The surface this binder covered on its target, a ParB/Sulfiredoxin domain-containing protein from Bacteroidota, had a mixed character. A target helix offered histidine, tryptophan and leucine side chains to lean against, while the loops and strands elsewhere in the site carried aspartates, lysines and small polar residues. The binder was a 65-residue minibinder whose second helix made most of the contacts, with its first helix reaching one target loop.

Target sequence: MNVLDKTNILNTIANKQAELRSTHKKLSLPLINRLYKKMARGIKFDAIKVCDSLIIDGHHRYISSLLADVDLETLKSPKTSATIAYDWTEVDFVAEDWDTEDDILHWNHLDAQSNILALEELLELTR

Starting binder sequence: VALTRQERLRRRKREVEQRMEDVWRSYKEARAASVSPNPEPYYRSIRSLREEYRSLLNQLEELEQ

Predicted structure:
Amino acid sequence: MNVLDKTNILNTIANKQAELRSTHKKLSLPLINRLYKKMARGIKFDAIKVCDSLIIDGHHRYISSLLADVDLETLKSPKTSATIAYDWTEVDFVAEDWDTEDDILHWNHLDAQSNILALEELLELTR
Amino acid sequence: VALTRQERLRRRKREVEQRMEDVWRSYKEARAASVSPNPEPYYRSIRSLREEYRSLLNQLEELEQ
């Protein structure tokens, strides 16, 4: 809730009986938190990509959507020769921010554009 | 004998690198053909590929320990 961590994420997954599994071993907590804040304020994001029960793309968006109690569309996407399934208990939710300040600005601009908002409106919604 | 896990990861890593180059090449071509192509699909593709690339690097580091 106030502090996002692995325990909160795992509890949310269990409570929602989420069925999709990861194909990434690490995910960035700051990135999840920024997506969560946007979703909680009604900002929409593209579908995640799934093969059977495995997330192929959109891991951070998936976790954020569970935390914000919003639905995401899914699209089918093939596995690769490198695809490996991880249970969420095996995933390392790291404190390292994978986005630079420039990346954050860039995604804010694109997310606002996709939602037909001025950048300043998106920034006000997400503080 | 089939490829080892390490060899499969390295092959996929090279494929992701090539795909990122292809995405940037496609964006460059679109810009040459249009004054203002929509950058969103290209940047979304790059974001996805960079996340996969990071995951592949993490997995390779674990195998090499």

All structures and binding effects described here came from computation, not from measurement. Each variant was made from the incumbent, the best design up to that point, and its swaps were carried forward only if it took the incumbent's place.

The first swap was L9F, in the binder's first helix, where Leu9 only grazed target Ala82. With L9F applied, binding was predicted to be maintained, and the starting design remained the incumbent. Phe9 lay against target Ala82 and Ile84, and binder Glu51 gained a hydrogen bond to target His60, but the added contact brought no clear benefit.

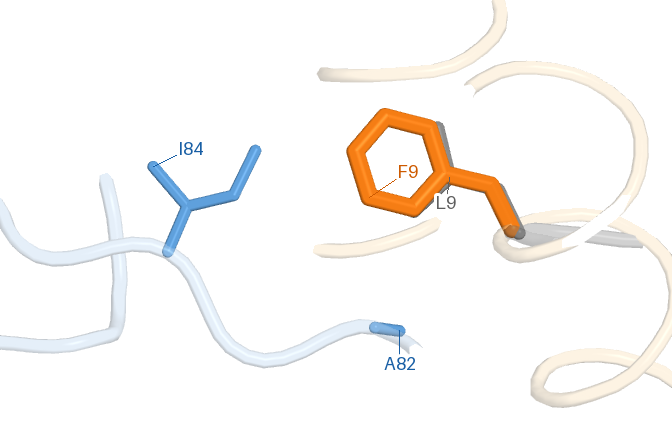
L9F beside target Ala82 and Ile84, with the old side chain gray, the new one orange and target residues blue. Throughout, dashed lines are the polar contacts of just the one model drawn; some don't hold up in repeat predictions, and the text doesn't count them.

R8Q+E52Q changed both helices. Binder Arg8 had rested on target Ser81 and hydrogen-bonded to its backbone, while Glu52 brushed target His24. In this variant, modelled binding was far weaker than in the incumbent. The binder could not be placed reliably, so there were no new contacts to interpret, and neither swap could be singled out.

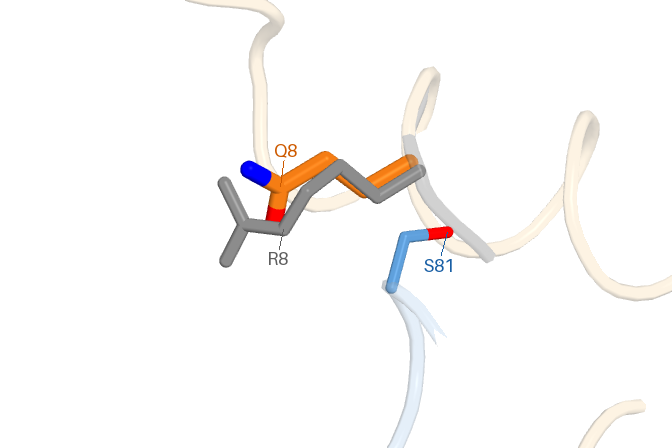
R8Q near target Ser81, with the variant laid onto the earlier design's pose.

R50K altered a second-helix arginine that formed a salt bridge with target Asp103. The predicted outcome was a gain in binding, and the variant became the incumbent. Lys50 kept the bridge, binder Glu51 gained a hydrogen bond to target His60, and binder Arg47 came near the like charge of target Lys38. Lysine's smaller charged group may have let the helix settle more comfortably while preserving the pairing.

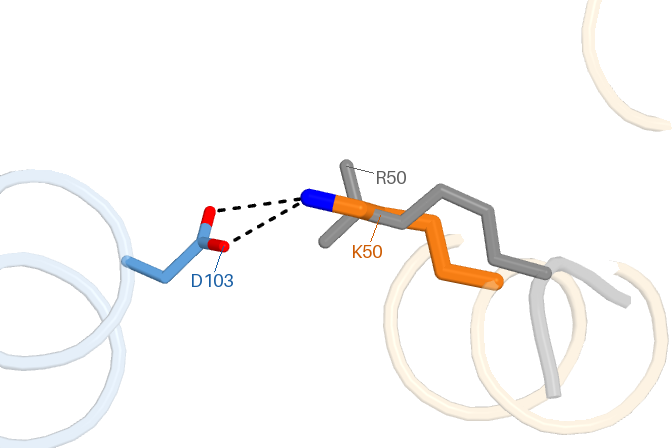
R50K beside target Asp103.

In I46A+S55N, binder Ile46 had no lasting contact with the target, whereas Ser55 touched and hydrogen-bonded to target His24. With both swaps applied, computed binding was enhanced, and both were carried forward. Asn55 stayed against His24 and hydrogen-bonded to the backbone of target Thr23 and Lys25, a natural role for an amide beside a loop. Ala46 found no steady partner, although binder Arg44 now met target Trp107. Either swap could have supplied the gain.

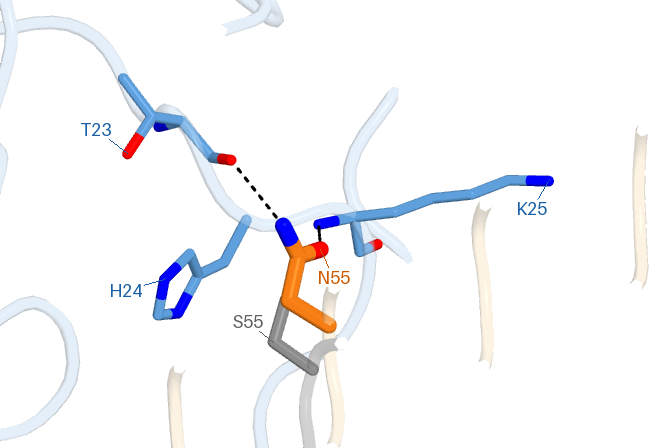
S55N with target Thr23, His24 and Lys25.

R54H+N58T lay toward the end of the second helix, where Arg54 leaned on target Trp98 and Asn58 on target Lys26. Predicted binding was far weaker than in the incumbent. Both new residues kept those partners, but the binder shifted. Its Arg47 gained a salt bridge with target Asp111, while its Arg5 and Arg8 let go of target Ile84 and Ser81. The cost may have come from this overall repositioning.

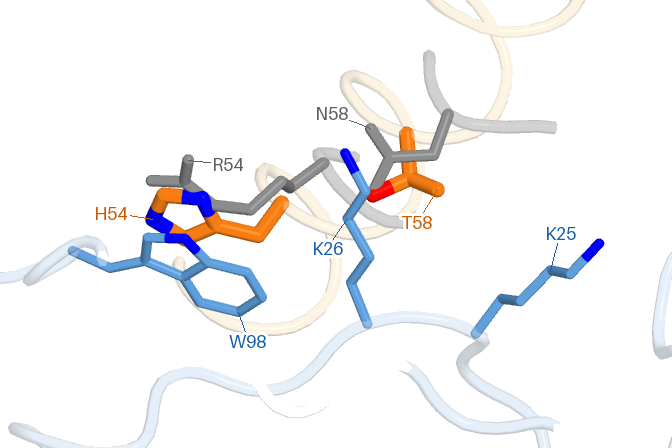
R54H+N58T with target Lys25, Lys26 and Trp98.

E29A+Y43F paired binder Glu29, which had no steady partner, with Tyr43, which sat against His106, Trp107 and Leu110 of the target helix. The computed outcome was no real change in binding, so the incumbent stayed. Phe43 kept the same neighbours, though binder Arg44 lost its salt bridge with target Asp46. The tyrosine hydroxyl appeared dispensable on this largely nonpolar patch.

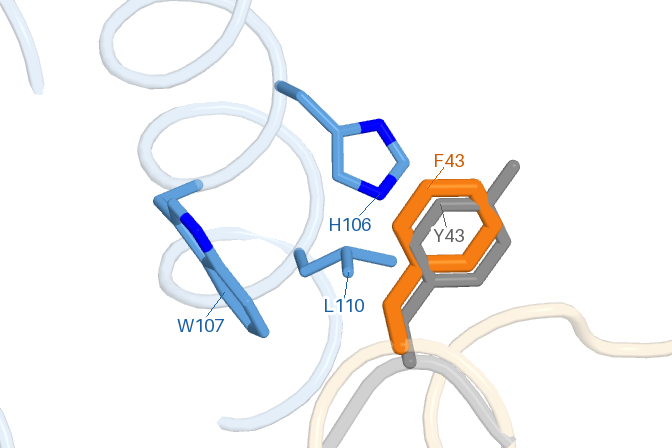
Y43F against target His106, Trp107 and Leu110.

R54H was then tried alone, again replacing the arginine that lay on target Trp98. With this swap applied, predicted binding was reduced. His54 still touched Trp98, but binder Arg8 lost target Ser81, and binder Arg12 lost target Thr80. In this incumbent, the shorter histidine may have reached the tryptophan only at the expense of the first helix's seating.

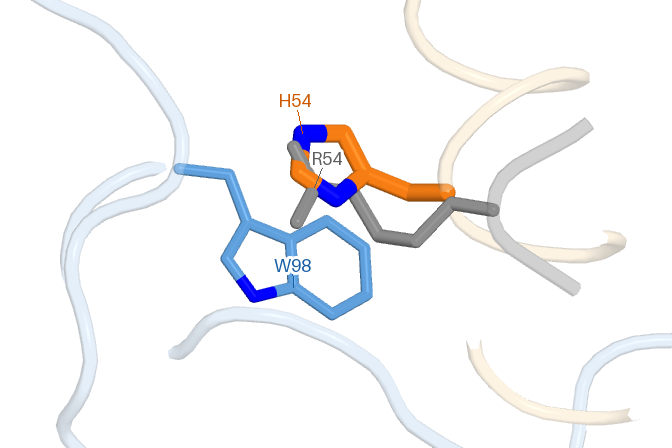
R54H beside target Trp98.

E51T+L56R replaced binder Glu51, which sat near the like charge of target Asp57, and Leu56, which skimmed target Ala82. The modelled association was far weaker than in the incumbent, and no dependable bound arrangement emerged. Removing an apparent repulsion did not guarantee a gain: Glu51 may have been useful, as its earlier hydrogen bond to target His60 suggested, or Arg56 may have been disruptive.

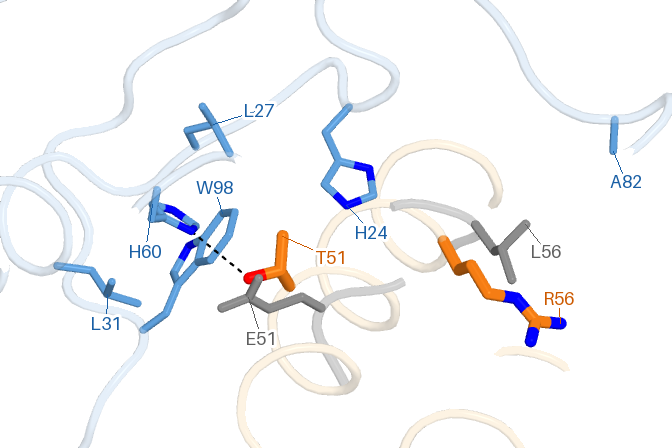
E51T+L56R with target His24, Leu27, Leu31, His60, Ala82 and Trp98.

S48N+E62Q involved two polar links, the hydrogen bond from binder Ser48 to target Asp57 and the salt bridge from binder Glu62 to target Lys25. The predicted outcome was a large loss of binding. Asn48 kept the hydrogen bond and pressed against Asp57, while neutral Gln62 hardly reached Lys25. The lost charge pair was a plausible cause, though extra bulk at position 48 could also have contributed.

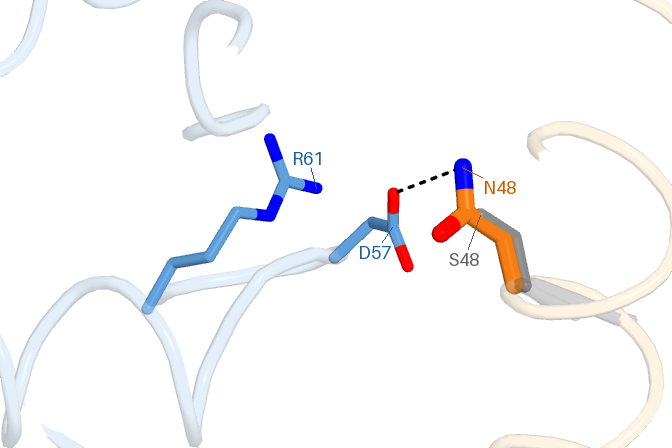
S48N with target Asp57 and Arg61.

In R12S+Y43K, binder Arg12 had lain along target Thr80 and Ala82, and Tyr43 against target His106, Trp107 and Leu110. With the pair applied, computed binding was reduced. Ser12 retained only glancing contact, and Lys43 kept His106 and Leu110 but not Trp107. A charge probably suited that nonpolar patch poorly, but its effect could not be separated from the shortening at position 12.

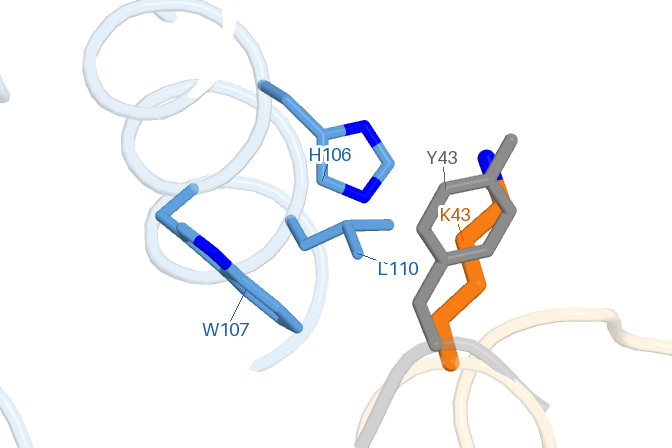
Y43K with target His106, Trp107 and Leu110.

R5Y+E52N replaced binder Arg5, which rested on target Ile84, and Glu52, which lightly touched target His24 and Thr80. This variant was predicted to bind far more weakly than the incumbent. Tyr5 kept Ile84 and added contact with target Ala82, including a backbone hydrogen bond, while Asn52 had no steady partner. The second helix lost contacts with target Thr23 and Trp107, among other rearrangements, which may have outweighed the tyrosine's local fit.

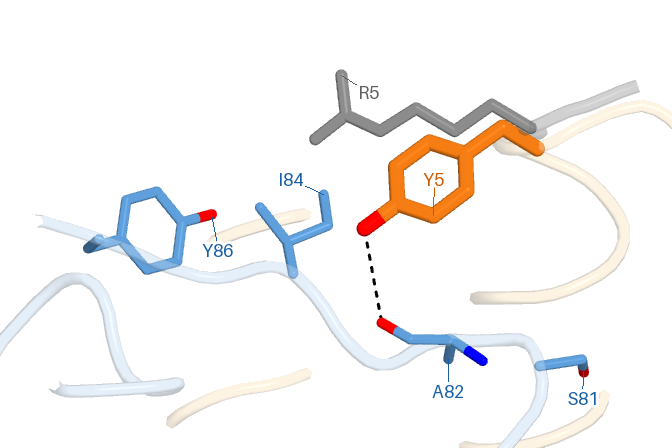
R5Y with target Ser81, Ala82, Ile84 and Tyr86.

E51K+E52D reversed the charge of binder Glu51, near target Asp57, and shortened Glu52, at the edge of target His24 and Thr80. The modelled outcome was a large loss of binding, with no trustworthy placement of the binder. Lysine might have seemed a natural partner for Asp57, but every variant that disturbed these neighbouring glutamates had fared badly, for reasons their contacts did not reveal.

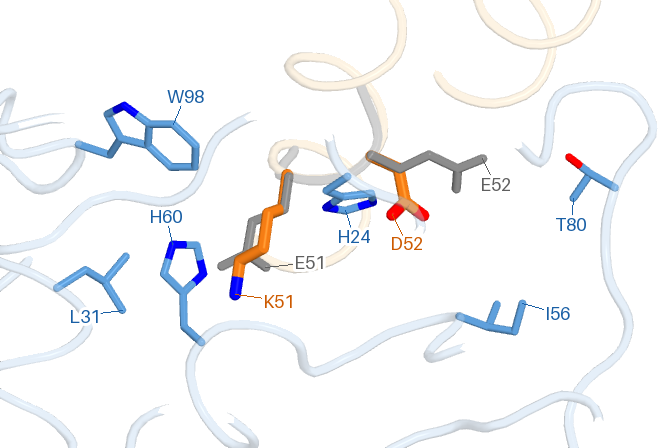
E51K+E52D laid onto the earlier design's pose, with target His24, Leu31, Ile56, His60, Thr80 and Trp98.

E40N sat near the start of the second helix, where Glu40 made only faint contact with target Leu110 and Ser114. With E40N applied, binding was expected to be reduced. Asn40 merely skirted those residues and target Gln113. Binder Arg44 left target Trp107 and gained a hydrogen bond to Ser114. A short polar amide probably offered little to the leucine, although these mixed changes did not clearly explain the loss.

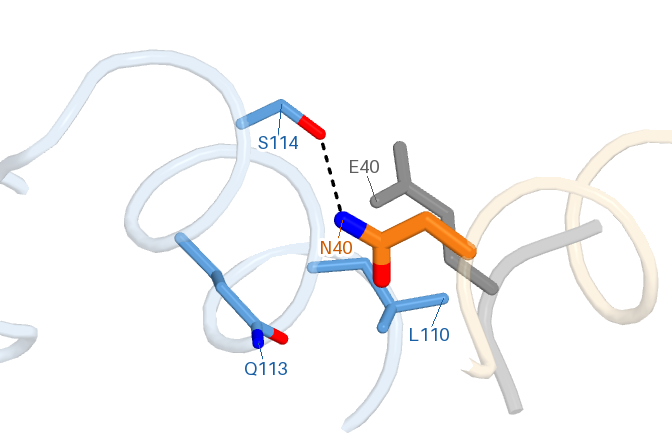
E40N with target Leu110, Gln113 and Ser114.

L9F+N55Q revisited binder Leu9, still just reaching target Ala82, and lengthened Asn55, which touched target His24 and bonded to the backbone on either side of it. Computed binding was weaker than in the incumbent. Gln55 kept His24 but lost the backbone bonds, Phe9 had no stable contact, and the binder shifted away from target Ser81 and Ile84. Since L9F alone had been neutral in the starting design, the longer amide was the likelier cause.

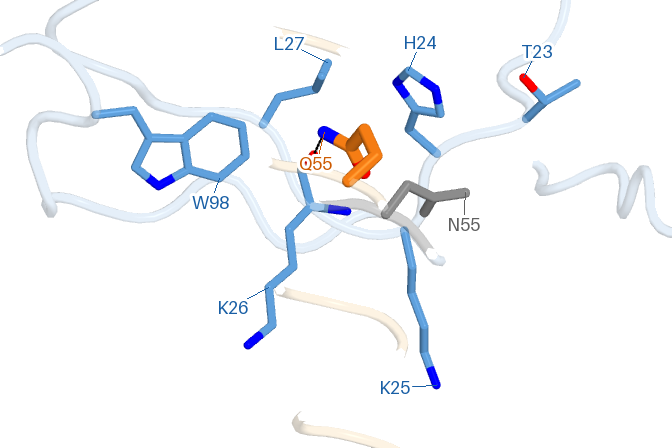
N55Q with target Thr23, His24, Lys25, Lys26, Leu27 and Trp98.

R8A trimmed the binder arginine that lay against target Ser81 and hydrogen-bonded to its backbone. The predicted outcome was no real change in binding, and the swap was not kept. Ala8 still touched Ser81 without the hydrogen bond, which therefore seemed to contribute little. This also cast more suspicion on E52Q in the earlier R8Q+E52Q, although alanine and glutamine need not behave alike.

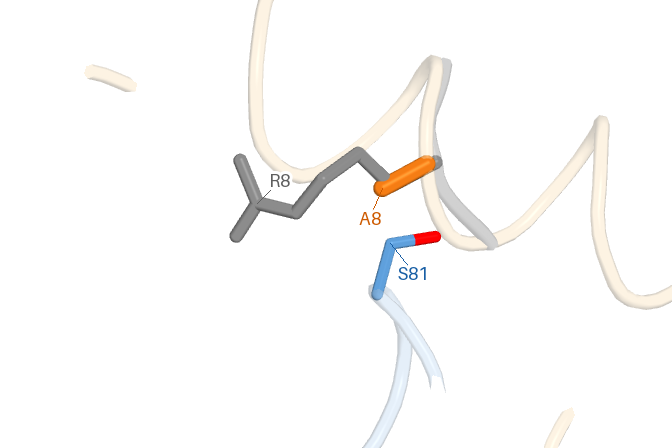
R8A beside target Ser81.

E40V+Y43L changed two binder residues facing the target helix: Glu40, loosely beside target Leu110 and Ser114, and Tyr43, against target His106, Trp107 and Leu110. With both applied, modelled binding was enhanced, and the variant became the incumbent. Val40 nestled against target Leu110 and Gln113, and Leu43 kept His106 and Leu110. Binder Ala46 now met Trp107 as Arg44 left it, and binder Trp24 reached His106, though Asn55 lost its backbone hydrogen bonds. Compact nonpolar side chains probably let the helices fit together more closely, but neither swap was tested alone.

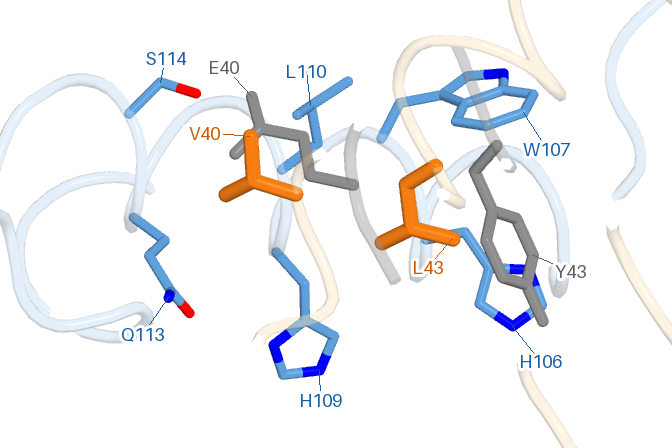
E40V+Y43L with target His106, Trp107, His109, Leu110, Gln113 and Ser114.

S34N fell in the loop between the binder's helices, where Ser34 had no consistent contact with the target. Predicted binding was weaker than in the new incumbent. Asn34 had no such contact either, so the interface offered no explanation; an effect on the loop's shape was one possibility.

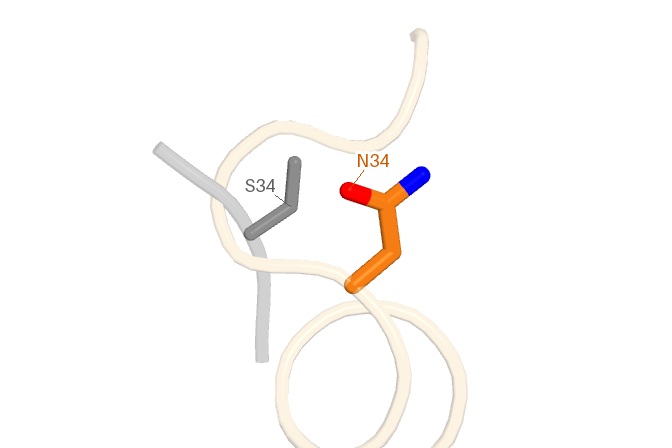
S34N, with no target residue close enough to be drawn.

K28Y replaced a first-helix lysine that had no steady partner on the target. The computed outcome was essentially unchanged binding, and the incumbent stayed. Tyr28 just brushed target His106, apparently too lightly for the new ring to matter.

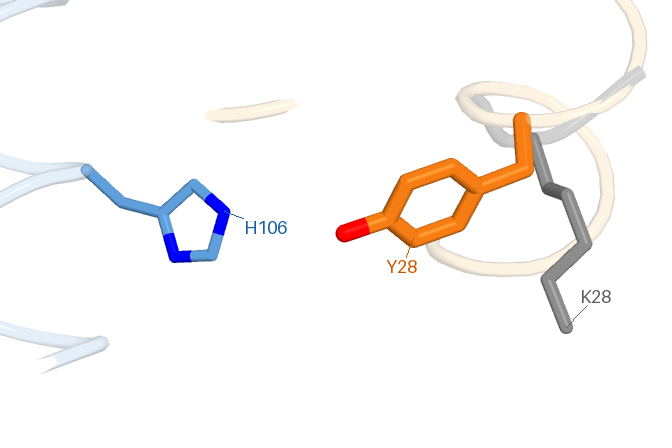
K28Y near target His106.

R54H+N58T was tried again on the current incumbent, with binder Arg54 still on target Trp98 and Asn58 on target Lys26. This time binding was predicted to be maintained, though the pair was not adopted. His54 and Thr58 kept those partners, binder Glu61 gained a salt bridge with Lys26, and binder Arg8 stopped resting against target Ser81. The same swaps had been very costly before E40V+Y43L, so the revised fit at the target helix may have made the other end of the interface more tolerant.

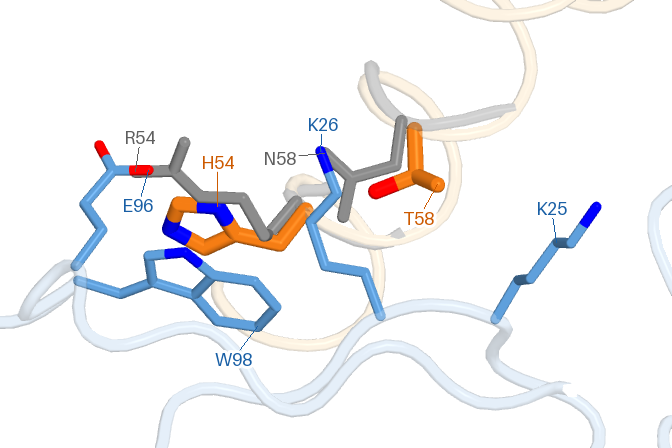
R54H+N58T with target Lys25, Lys26, Glu96 and Trp98.

The best design overall carried E40V+Y43L+I46A+R50K+S55N, all in the second helix. It was predicted to bind far better than the starting design, with a confidently modelled interface.

Final binder sequence: VALTRQERLRRRKREVEQRMEDVWRSYKEARAASVSPNPVPYLRSARSLKEEYRNLLNQLEELEQ

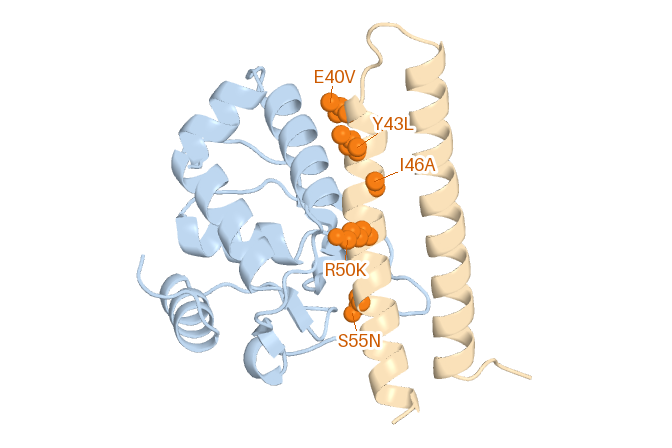
The whole final complex, with the target pale blue, the binder pale orange and the side chains that differ from the start as orange spheres.

Taken together, the predictions favored a compact nonpolar face against target His106, Trp107, Leu110 and Gln113. Binder Val40, Leu43 and Ala46 supplied it as a group, supported by Trp24 and Pro39. Beside that face they favored complementary charges, with lysine preferred to arginine at binder position 50, opposite target Asp99 and Asp103. Binder Arg44 and Arg47 paired with target Asp46 and Asp111, though neither was varied. The best design also kept a small hydrogen-bonding Ser48 at target Asp57, a long Arg54 on target Trp98, Asn55 against target His24 and an acidic Glu62 at target Lys25.

The predictions argued against asparagine at binder positions 34 and 40, and showed histidine at 54 to be a risk that depended on the rest of the design. On the less certain evidence of paired swaps, they also discouraged lysine at 43, glutamine at 55, changing Ser48 and Glu62 together, and especially disturbing Glu51 and Glu52. Single swaps at first-helix positions 8, 9 and 28 made little difference, so the fit of the second helix was where predicted binding was gained.